At the middle of this site is an arginine, with two neighbouring histidines one helical turn further along the same helix. A long side chain with a fixed positive charge, beside two aromatic rings that can also hydrogen bond, offers a binder several kinds of contact at once: an acid can pair with the arginine, and an aromatic ring can lie flat against it. The arginine belongs to a four helix bundle protein from an Elusimicrobiota bacterium, and the binder is a nanobody. Structures and outcomes alike were computed, by predicting each complex and judging its interface, and none was measured.

Target: MRHEDLEIWKKGYVFALSIYKVTNGFPREETYGLTSQLRRAALSIPLNIAEGSVRSSTKDFLHFLNIAEGSLAESYTLIKMACDLGYLSAEKREDLLNQVRVLHHMLNAFEASIRRKSKL
Starting nanobody: QVQLQESGGGLVQAGGSLRLSCAASGTISSFDFVGWYRQAPGKERELVAGIESDGRTNYADSVKSRFTISRDNAKNTVYLQMNSLKPEDTAVYYCAAFDFFSSRGSYWGQGTQVTVSS

The predicted pose of the binder on its target:
């Protein structure tokens, strides 16, 4: 299955773009700090979904999906921190965290589905 | 494993009130976030109101001042008090709980229908 046909990839891609957009407004002092860390975590999500989707084994696919899950958790924490530091409005915080929650749910459901099909 | 059960939906006239309940089989206060989402036919599921582990509450602009989320830790239940209901509030309402620090991060209920007649 091509990763572009996966809802988890599409949502992950949109989330990463949202992070790049909002971090453009972060202080210059954060260029190699919070901005860099949050962008890296967000990018890792669609990239690992795509990498896993071209692997021949379900076990390898699940491994990359687990990496994407870890990056979601990292993004969740960094978004909260960005708001607490005053870099992100409460409204933007709520929107981004909701995207993370929905995507996390979708990832878990997808993982369960492919485990079931592969008898893992 | 946690299960969530929504109740309190039904048919109500515009301007009326309903109270939704989300009962959890586990400790509800241990989740990072518990929220009420809604989905009207042909639309995407949207966050309506949420409560974080530290008590911070969040509301969609369309429901601010009309809806109130609360949590009763003794009953493992999260409530959504819905006042001044409008036909636009008609949807299936879902309870969801999220915990990014455990291996099985999110749970969703089956939903309860809310119908607001004009």
């Amino acid at each position: 299955m091509r990763h572009e046909d996966l809802e988890i990839w599409k949502k992950g891609y949109v989330f990463a773009l949202s992070i790049y957009k909002v971090t453009n407004g972060f202080p210059r002092e954060e260029t190699y700090g919070l901005t860099s860390q949050l962008r890296r975590a967000a990018l890792s999500i669609p990239l690992n979904i795509a990498e896993g989707s071209v692997r021949s084994s379900t076990k390898d696919f699940l491994h990359f999906l687990n990496i994407a899950e870890g990056s979601l958790a990292e993004s969740y924490t960094l978004i909260k921190m960005a708001c607490d530091l005053g870099y992100l409005s409460a409204e933007k915080r709520e929107d981004l965290l909701n995207q993370v929650r929905v995507l996390h749910h979708m990832l878990n459901a997808f993982e369960a589905s492919i485990r079931r099909k592969s008898k893992l | 494993q946690v299960q969530l059960q929504e109740s309190g939906g039904g048919l109500v006239q515009a301007g009326g009130s309903l109270r939704l309940s989300c009962a959890a089989s586990g400790t509800i206060s241990s989740f990072d976030f518990v929220g009420w989402y809604r989905q009207a036919p042909g639309k995407e599921r949207e966050l309506v109101a949420g409560i974080e582990s530290d008590g911070r509450t969040n509301y969609a602009d369309s429901v601010k001042s009309r809806f109130t989320i609360s949590r009763d830790n003794a009953k493992n239940t999260v409530y959504l008090q819905m006042n001044s209901l409008k036909p636009e509030d008609t949807a299936v309402y879902y309870c969801a709980a999220f915990d990014f620090f455990s291996s099985r991060g999110s749970y969703w209920g089956q939903g309860t229908q809310v119908t607001v007649s004009s």

Numbering is sequential along each chain, not an antibody scheme. The arginine is the target's R101, and the histidines are H104 and H105. In the starting model, the binder's F33 in CDR1 and F98 in CDR3 both lay against R101. F100, also in CDR3, sat in a mostly greasy patch formed by the target's A73, Y76, V100 and H104. E52 in CDR2 formed a salt bridge with the target's R93, while W108 in the framework met H105. Each mutant below was built on the best design so far and replaced it only if the modelled interaction improved.

The first mutant carried two substitutions, E to D at position 52 and F to K at position 100. E52 had paired with the target's R93, and F100 had filled the greasy patch. The modelled interaction got much weaker, and the binder could no longer be placed with confidence, so no new contacts can be read. A likely reason is that lysine put a charge where the patch had held a greasy ring, though the change at 52 may have contributed.

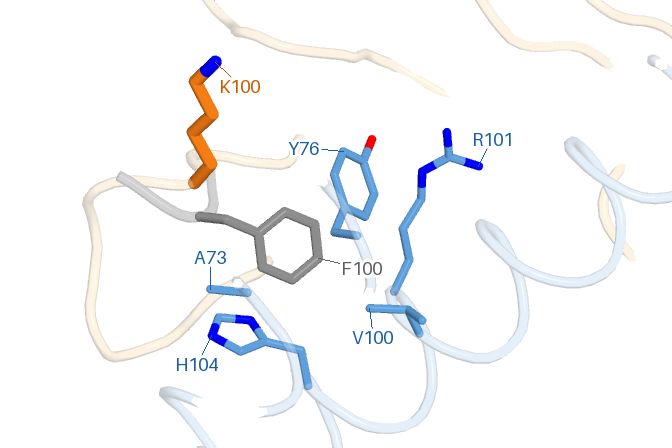
F to K at position 100, laid onto the earlier design's pose, with the old side chain in gray, the new one in orange and the target's A73, Y76, V100, R101 and H104 in blue. The close-ups each come from a single predicted structure, whose polar contacts are dashed; a bond that most other predictions lack is treated as absent in the text.

The next mutant combined D to Y at position 32, in CDR1, with F to N at position 100. D32 had only grazed the target's Y76, whereas F100 was in full contact with its patch. Together the substitutions were predicted to be harmful, and the model did not settle on a reliable placement. Asparagine is smaller and more polar than phenylalanine, which probably suited the patch poorly, but the effect of Y32 cannot be separated from it.

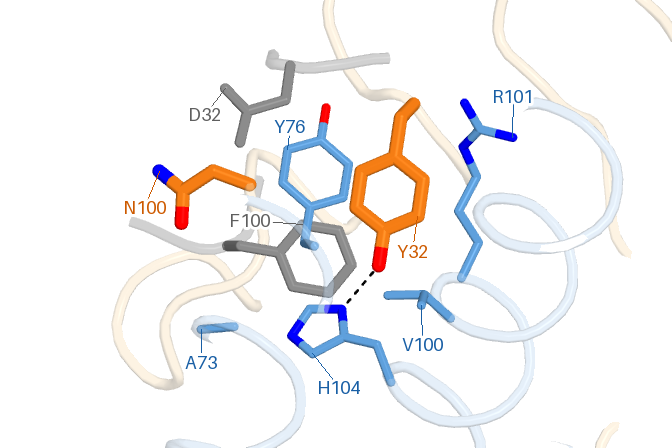
D to Y at position 32 and F to N at position 100, near the target's A73, Y76, V100, R101 and H104.

F to N at position 33 was tried alone. This CDR1 phenylalanine had rested on the target's R101. The substitution was predicted to be harmful, and the contacts of N33 could not be assigned with confidence. The likely loss is the aromatic ring, which can stack on an arginine in a way that a small amide cannot match.

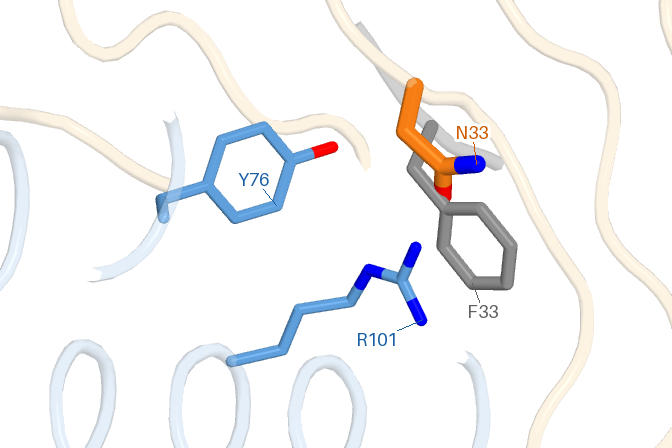
F to N at position 33, near the target's Y76 and R101.

Two CDR3 substitutions followed: F to L at position 98 and S to R at position 103. F98 had lain against the target's R101, and S103 had no lasting contact. The modelled interaction got stronger, and this mutant became the best design so far. L98 now touched H104 and H105 as well as R101, while R103 still made no steady contact. Elsewhere, E52 gained a salt bridge with R101, F101 settled on A73, and the side chain of R104 bonded to the backbone of the target's N66; E44 lost its salt bridge with K11, and L47 its contact with the target's N98. Leucine's smaller, flexible side chain may have fitted better between the arginine and the histidines, although the two substitutions were not separated.

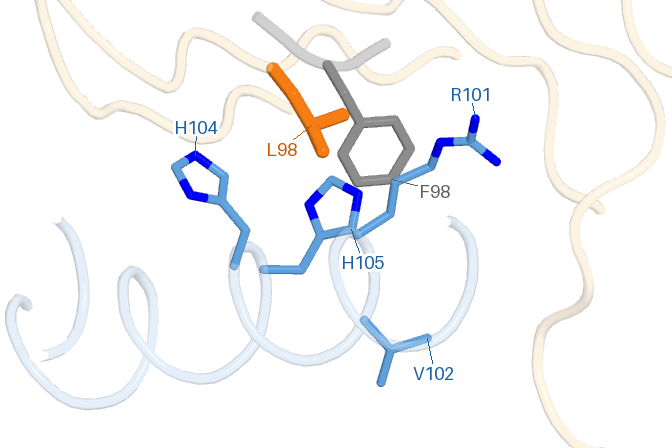
F to L at position 98, near the target's R101, V102, H104 and H105.

With L98 and R103 in place, D to H at position 32 was tried alone. D32 still made only marginal contact with the target's Y76. The modelled interaction got much weaker, even though H32 grazed the same tyrosine. F101 came away from A73, and R104 lost its bonds to N66. The substitution removed a negative charge facing a target surface rich in arginine and histidine, which may be part of the reason, but the contacts alone do not explain so large a drop.

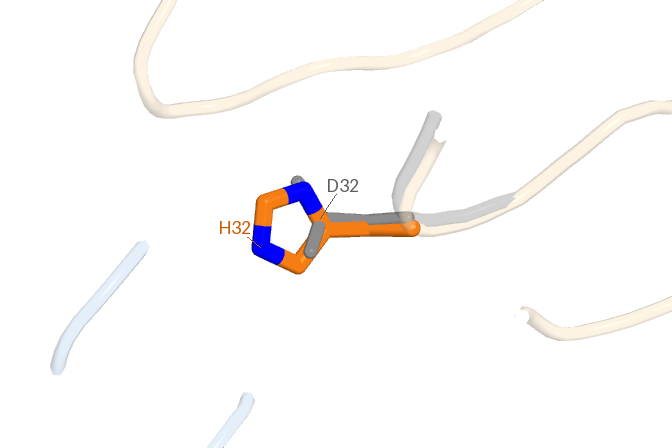
D to H at position 32, where no target residue is close enough to be drawn.

Position 33 was then changed from F to L, again without a partner. F33 was still resting on the target's R101. A large loss was predicted, with no dependable placement for L33. Leucine is greasy but not aromatic, so this result, like the one for N33, fits a need for the ring beside the arginine.

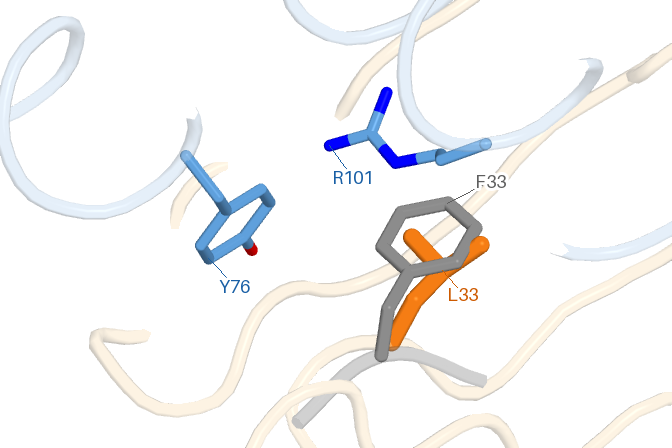
F to L at position 33, near the target's Y76 and R101.

F to N at position 101 changed the CDR3 residue that had been touching the target's A73. The substitution was predicted to be harmless, leaving the interaction about as strong as before, and the best design so far was kept. N101 held no steady contact, and R104 lost its bonds to N66 and N108 and came near the like-charged R115. The contact with a small alanine was probably worth little.

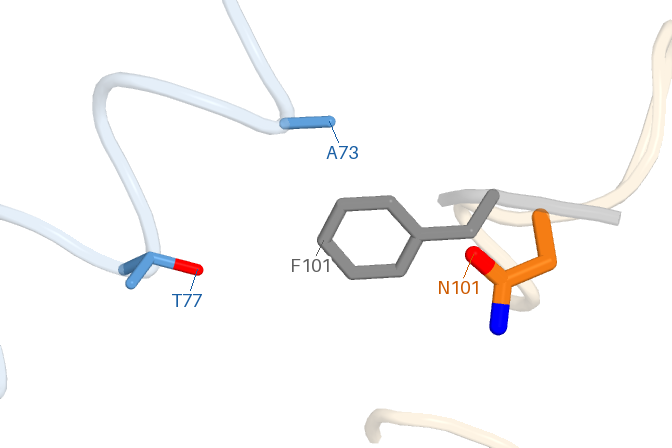
F to N at position 101, near the target's A73 and T77.

The next mutant had R to K at position 56, in CDR2. In the best design so far, R56 formed a salt bridge with the target's D84 and lay along R93, despite their like charges. The modelled interaction got weaker. K56 kept the salt bridge and stayed near R93, but no longer lay against it. Arginine's flat, broad end group can stack on another arginine, and lysine's cannot, which may account for the loss.

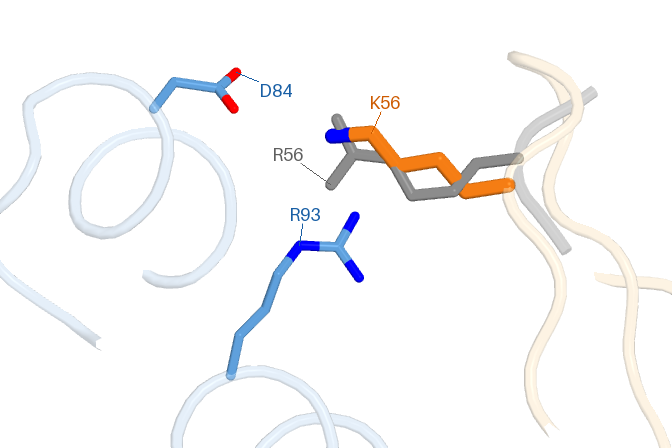
R to K at position 56, near the target's D84 and R93.

F to N at position 33 returned, this time alongside F to Y at position 100. The two phenylalanines had covered the target's R101 and the greasy patch, respectively. The modelled interaction got much weaker, and neither new side chain could be placed reliably. Losing the ring at 33 had already been harmful by itself; tyrosine's added hydroxyl may have made matters worse in the patch, but this mutant cannot show that.

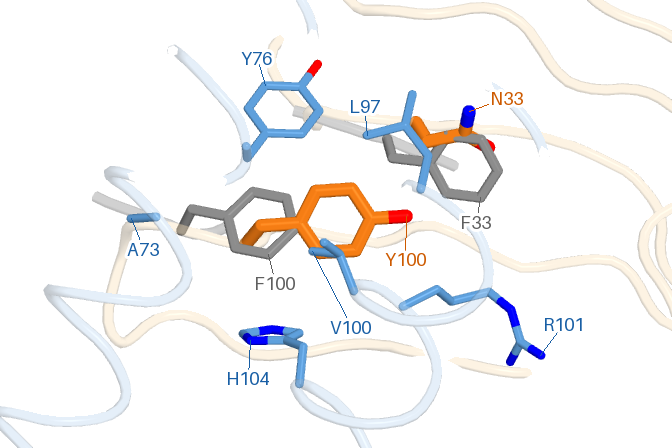
F to N at position 33 and F to Y at position 100, near the target's A73, Y76, L97, V100, R101 and H104.

N to S at position 58, in CDR2, was paired with F to L at position 100. N58 had rested on the target's E94, and F100 was still in its patch. Together the substitutions were predicted to be harmless, with no real change in strength, and neither was carried forward. S58 only skimmed E94, while L100 kept A73, Y76 and H104 but gave up V100. Leucine is still greasy, which probably let it stand in for the ring.

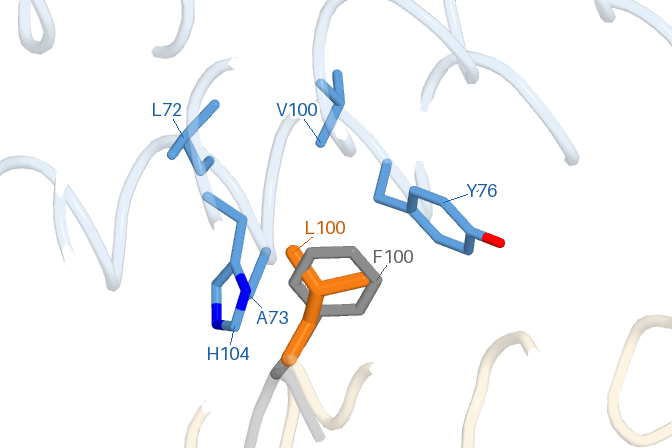
F to L at position 100, near the target's L72, A73, Y76, V100 and H104.

Two more CDR3 positions changed together, A to L at position 96 and G to R at position 105. A96 had made slight contact with the target's H105, and the backbone of G105 had hydrogen bonded to H104. The pair was predicted to be harmful. L96 found no steady contact, and R105 lost the bond to H104 and came close to the target's R115. Repulsion between like charges is a plausible cause, though L96 could also have played a part.

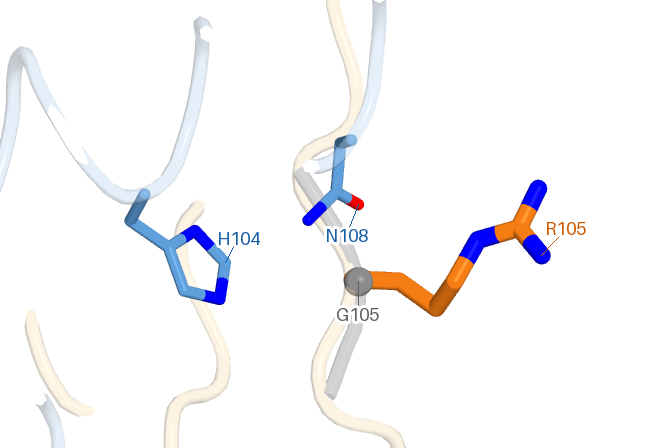
G to R at position 105, near the target's H104 and N108.

The next pair was F to W at position 100 and F to V at position 101. F100 had filled the patch, and F101 had touched the target's A73. The modelled interaction got weaker, even though W100 reached the same four residues as F100. V101 lost its contact with A73, but N101 had lost it too without harm. Tryptophan's extra bulk may therefore have been the burden, although the two changes were tested only together.

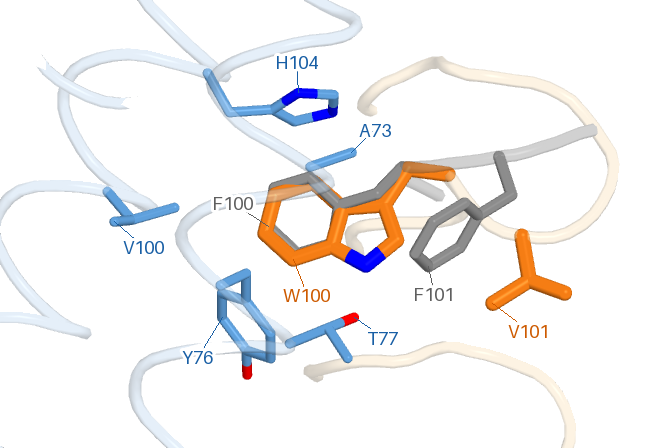
F to W at position 100 and F to V at position 101, near the target's A73, Y76, T77, V100 and H104.

F to L at position 33 was next combined with F to D at position 100. The old side chains covered the target's R101 and the greasy patch. A large weakening was predicted, without a trustworthy placement for either new residue. A charged aspartate is a poor match for a greasy patch, but L33 had been very harmful alone, so the result says little about D100 itself.

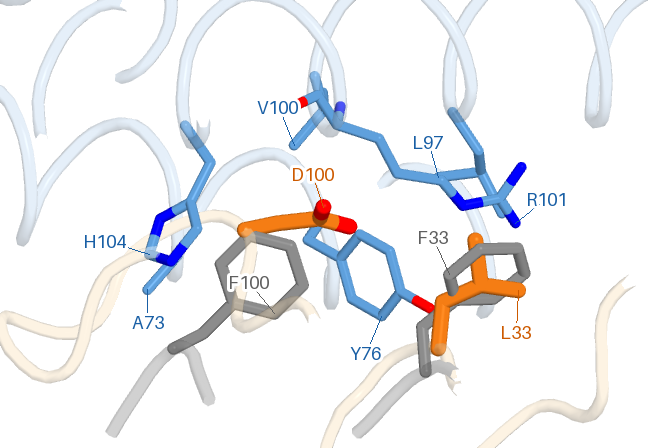
F to L at position 33 and F to D at position 100, laid onto the earlier design's pose, near the target's A73, Y76, L97, V100, R101 and H104.

Another mutant joined E to I at position 52 with F to Y at position 100. By now E52 was forming salt bridges with the target's K80, R93 and R101, with the like-charged E94 nearby, and F100 still occupied its patch. The modelled interaction got much weaker, and the predicted pose was too uncertain to read. Isoleucine has no charge with which to answer those basic residues, which is probably one cause, with Y100 a possible second.

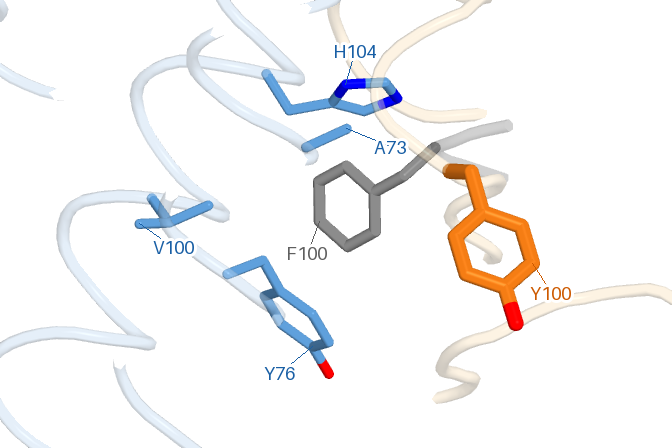
F to Y at position 100, laid onto the earlier design's pose, near the target's A73, Y76, V100 and H104.

S to K at position 30, in CDR1, came with L to F at position 98, which restored the starting residue there. S30 had no steady contact, while L98 touched the target's R101, H104 and H105. The modelled interaction got weaker. K30 also touched nothing steadily, and F98 kept only R101. E52 lost its salt bridge with R101, R56 its salt bridge with D84, and F101 its contact with A73, while S106 gained a hydrogen bond to N108. The larger, stiffer ring at 98 probably fitted less well near the histidines, though K30 was present too.

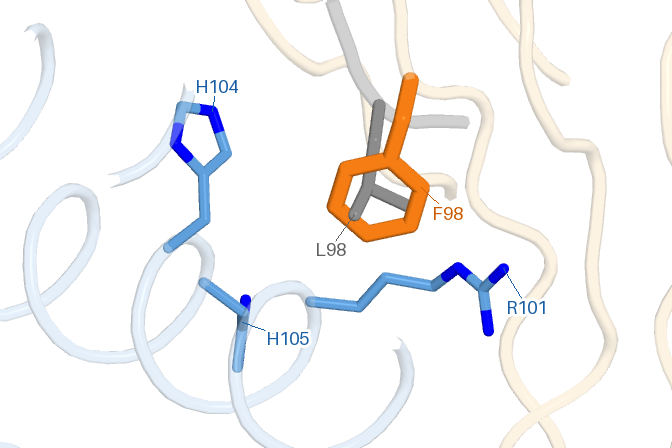
L to F at position 98, near the target's R101, H104 and H105.

R to G at position 104 was a single substitution in CDR3. The side chain of R104 had hydrogen bonded to the target's N66, including its backbone, and the backbone of R104 had bonded to N108. The modelled interaction got stronger, and G104 was carried forward in the new best design so far. Glycine merely brushed N108, and F101 left A73, so the listed contacts do not explain the gain. One possibility is that it helped to remove a positive charge from beside a target surface already rich in them.

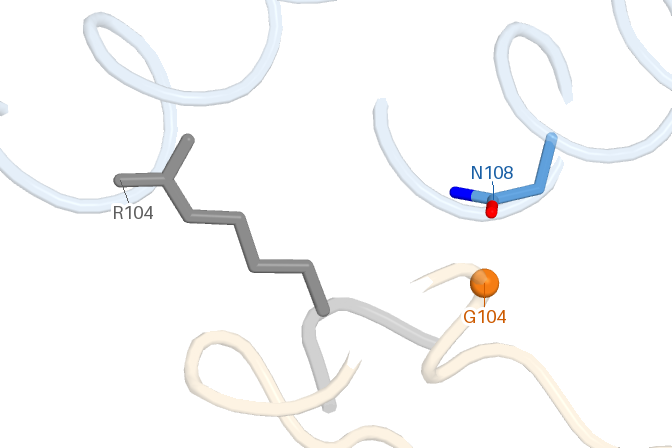
R to G at position 104, with the old binder laid onto the new pose, near the target's N108.

On that background, E to D at position 52 was joined by G to N at position 105. E52 had salt bridges with the target's R93 and R101, and the backbone of G105 bonded to H104. The modelled interaction got much weaker. Yet D52 kept both salt bridges and added a hydrogen bond to Y76. N105 only grazed H104 and N108, the backbone of G104 picked up bonds to those two residues, and S106 lost its contact with H105. Aspartate's shorter reach or the bulkier residue at 105 may be to blame, but the contacts do not account for the size of the loss.

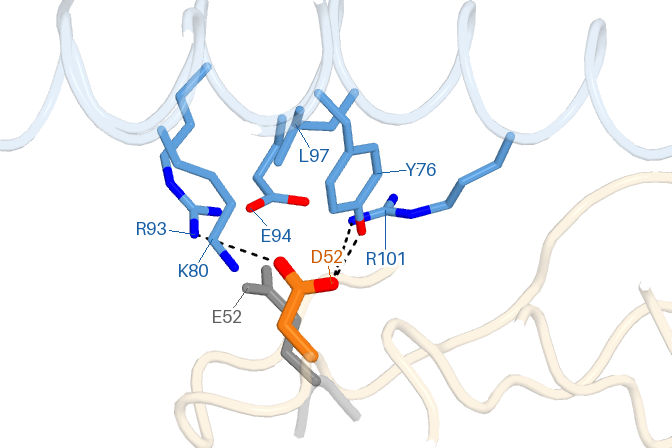
E to D at position 52, near the target's Y76, K80, R93, E94, L97 and R101.

L to Q at position 98 was tried with F to Y at position 100. L98 had touched the target's R101, H104 and H105, and F100 had reached L72 as well as A73, Y76, V100 and H104. The pair was predicted to be very harmful, with no clear placement for either side chain. Tyrosine's polar hydroxyl may have been unwelcome in the patch, but Q98 remains an equally possible cause.

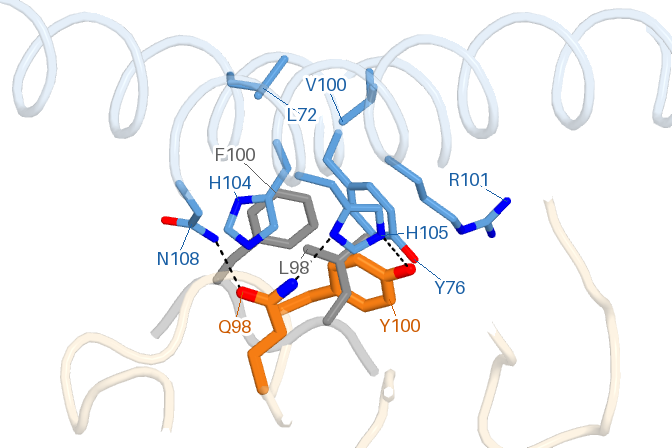
L to Q at position 98 and F to Y at position 100, near the target's L72, Y76, V100, R101, H104, H105 and N108.

The same two positions changed again, L to N at position 98 and F to M at position 100. The old residues made the contacts just described. The modelled interaction got stronger, and the mutant became the best design so far. The side chain of the binder's N98 hydrogen bonded to the backbone of R101 and to H104 and H105, while still lying against R101 and H105. M100 kept L72, Y76 and H104. D32 now rested on Y76 and F101 on A73, while N58 lost a hydrogen bond to E94 and G105 its backbone bond to H104. Asparagine's ability to hydrogen bond beside the histidines is a likely reason, but M100 may share the credit.

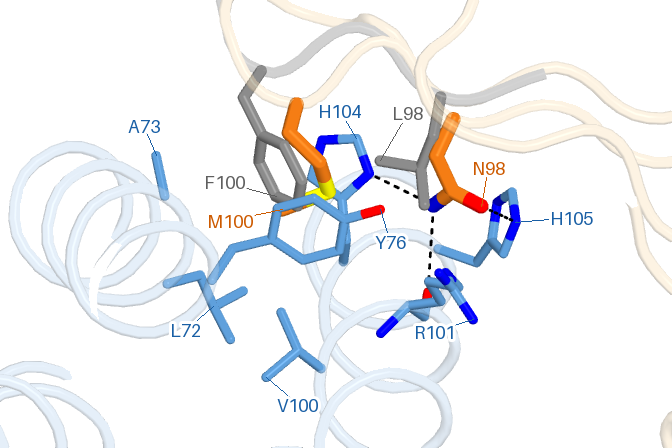
L to N at position 98 and F to M at position 100, near the target's L72, A73, Y76, V100, R101, H104 and H105.

That mutant was the overall best, with a predicted interaction far stronger than that of the starting design. It differed from the start by N98, M100, R103 and G104.

Final nanobody: QVQLQESGGGLVQAGGSLRLSCAASGTISSFDFVGWYRQAPGKERELVAGIESDGRTNYADSVKSRFTISRDNAKNTVYLQMNSLKPEDTAVYYCAANDMFSRGGSYWGQGTQVTVSS

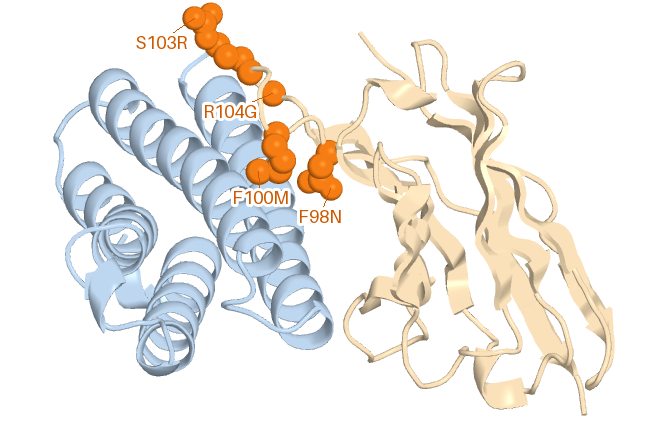
The whole final complex, with the target in pale blue, the binder in pale orange and the side chains that differ from the start as orange spheres.

What the predictions favored was a binder that answered the target's basic ridge with an aromatic ring, acids and well-placed polar groups, and kept a greasy side chain for the neighbouring patch. The clearest demand was phenylalanine at 33 against R101, since both asparagine and leucine failed there on their own. An acid at 32 also looked important: histidine alone was very harmful, and tyrosine appeared only in a weakened pair. Glutamate at 52 suited R93 and R101, and every mutant that changed it lost heavily, though always with a second substitution. Arginine at 56 was preferred to lysine.

Position 98 seemed to want a compact side chain that could reach R101 and both histidines, with asparagine adding hydrogen bonds; the evidence there came only from paired changes. Position 100 wanted a greasy, flexible residue: methionine was in the best design and leucine was tolerated, while mutants with tryptophan, tyrosine, asparagine, lysine or aspartate all weakened, again always in pairs. Position 101 was more forgiving, as asparagine did no harm. Glycine was clearly favored over arginine at 104, and glycine at 105 looked safer than arginine or asparagine, though neither was tested alone. S106 and W108 both met H105 in the final model but were never varied, so their worth is untested. The main things to avoid were losing the ring at 33, placing polar or charged groups in the greasy patch, and adding positive charge to the end of CDR3 near R115.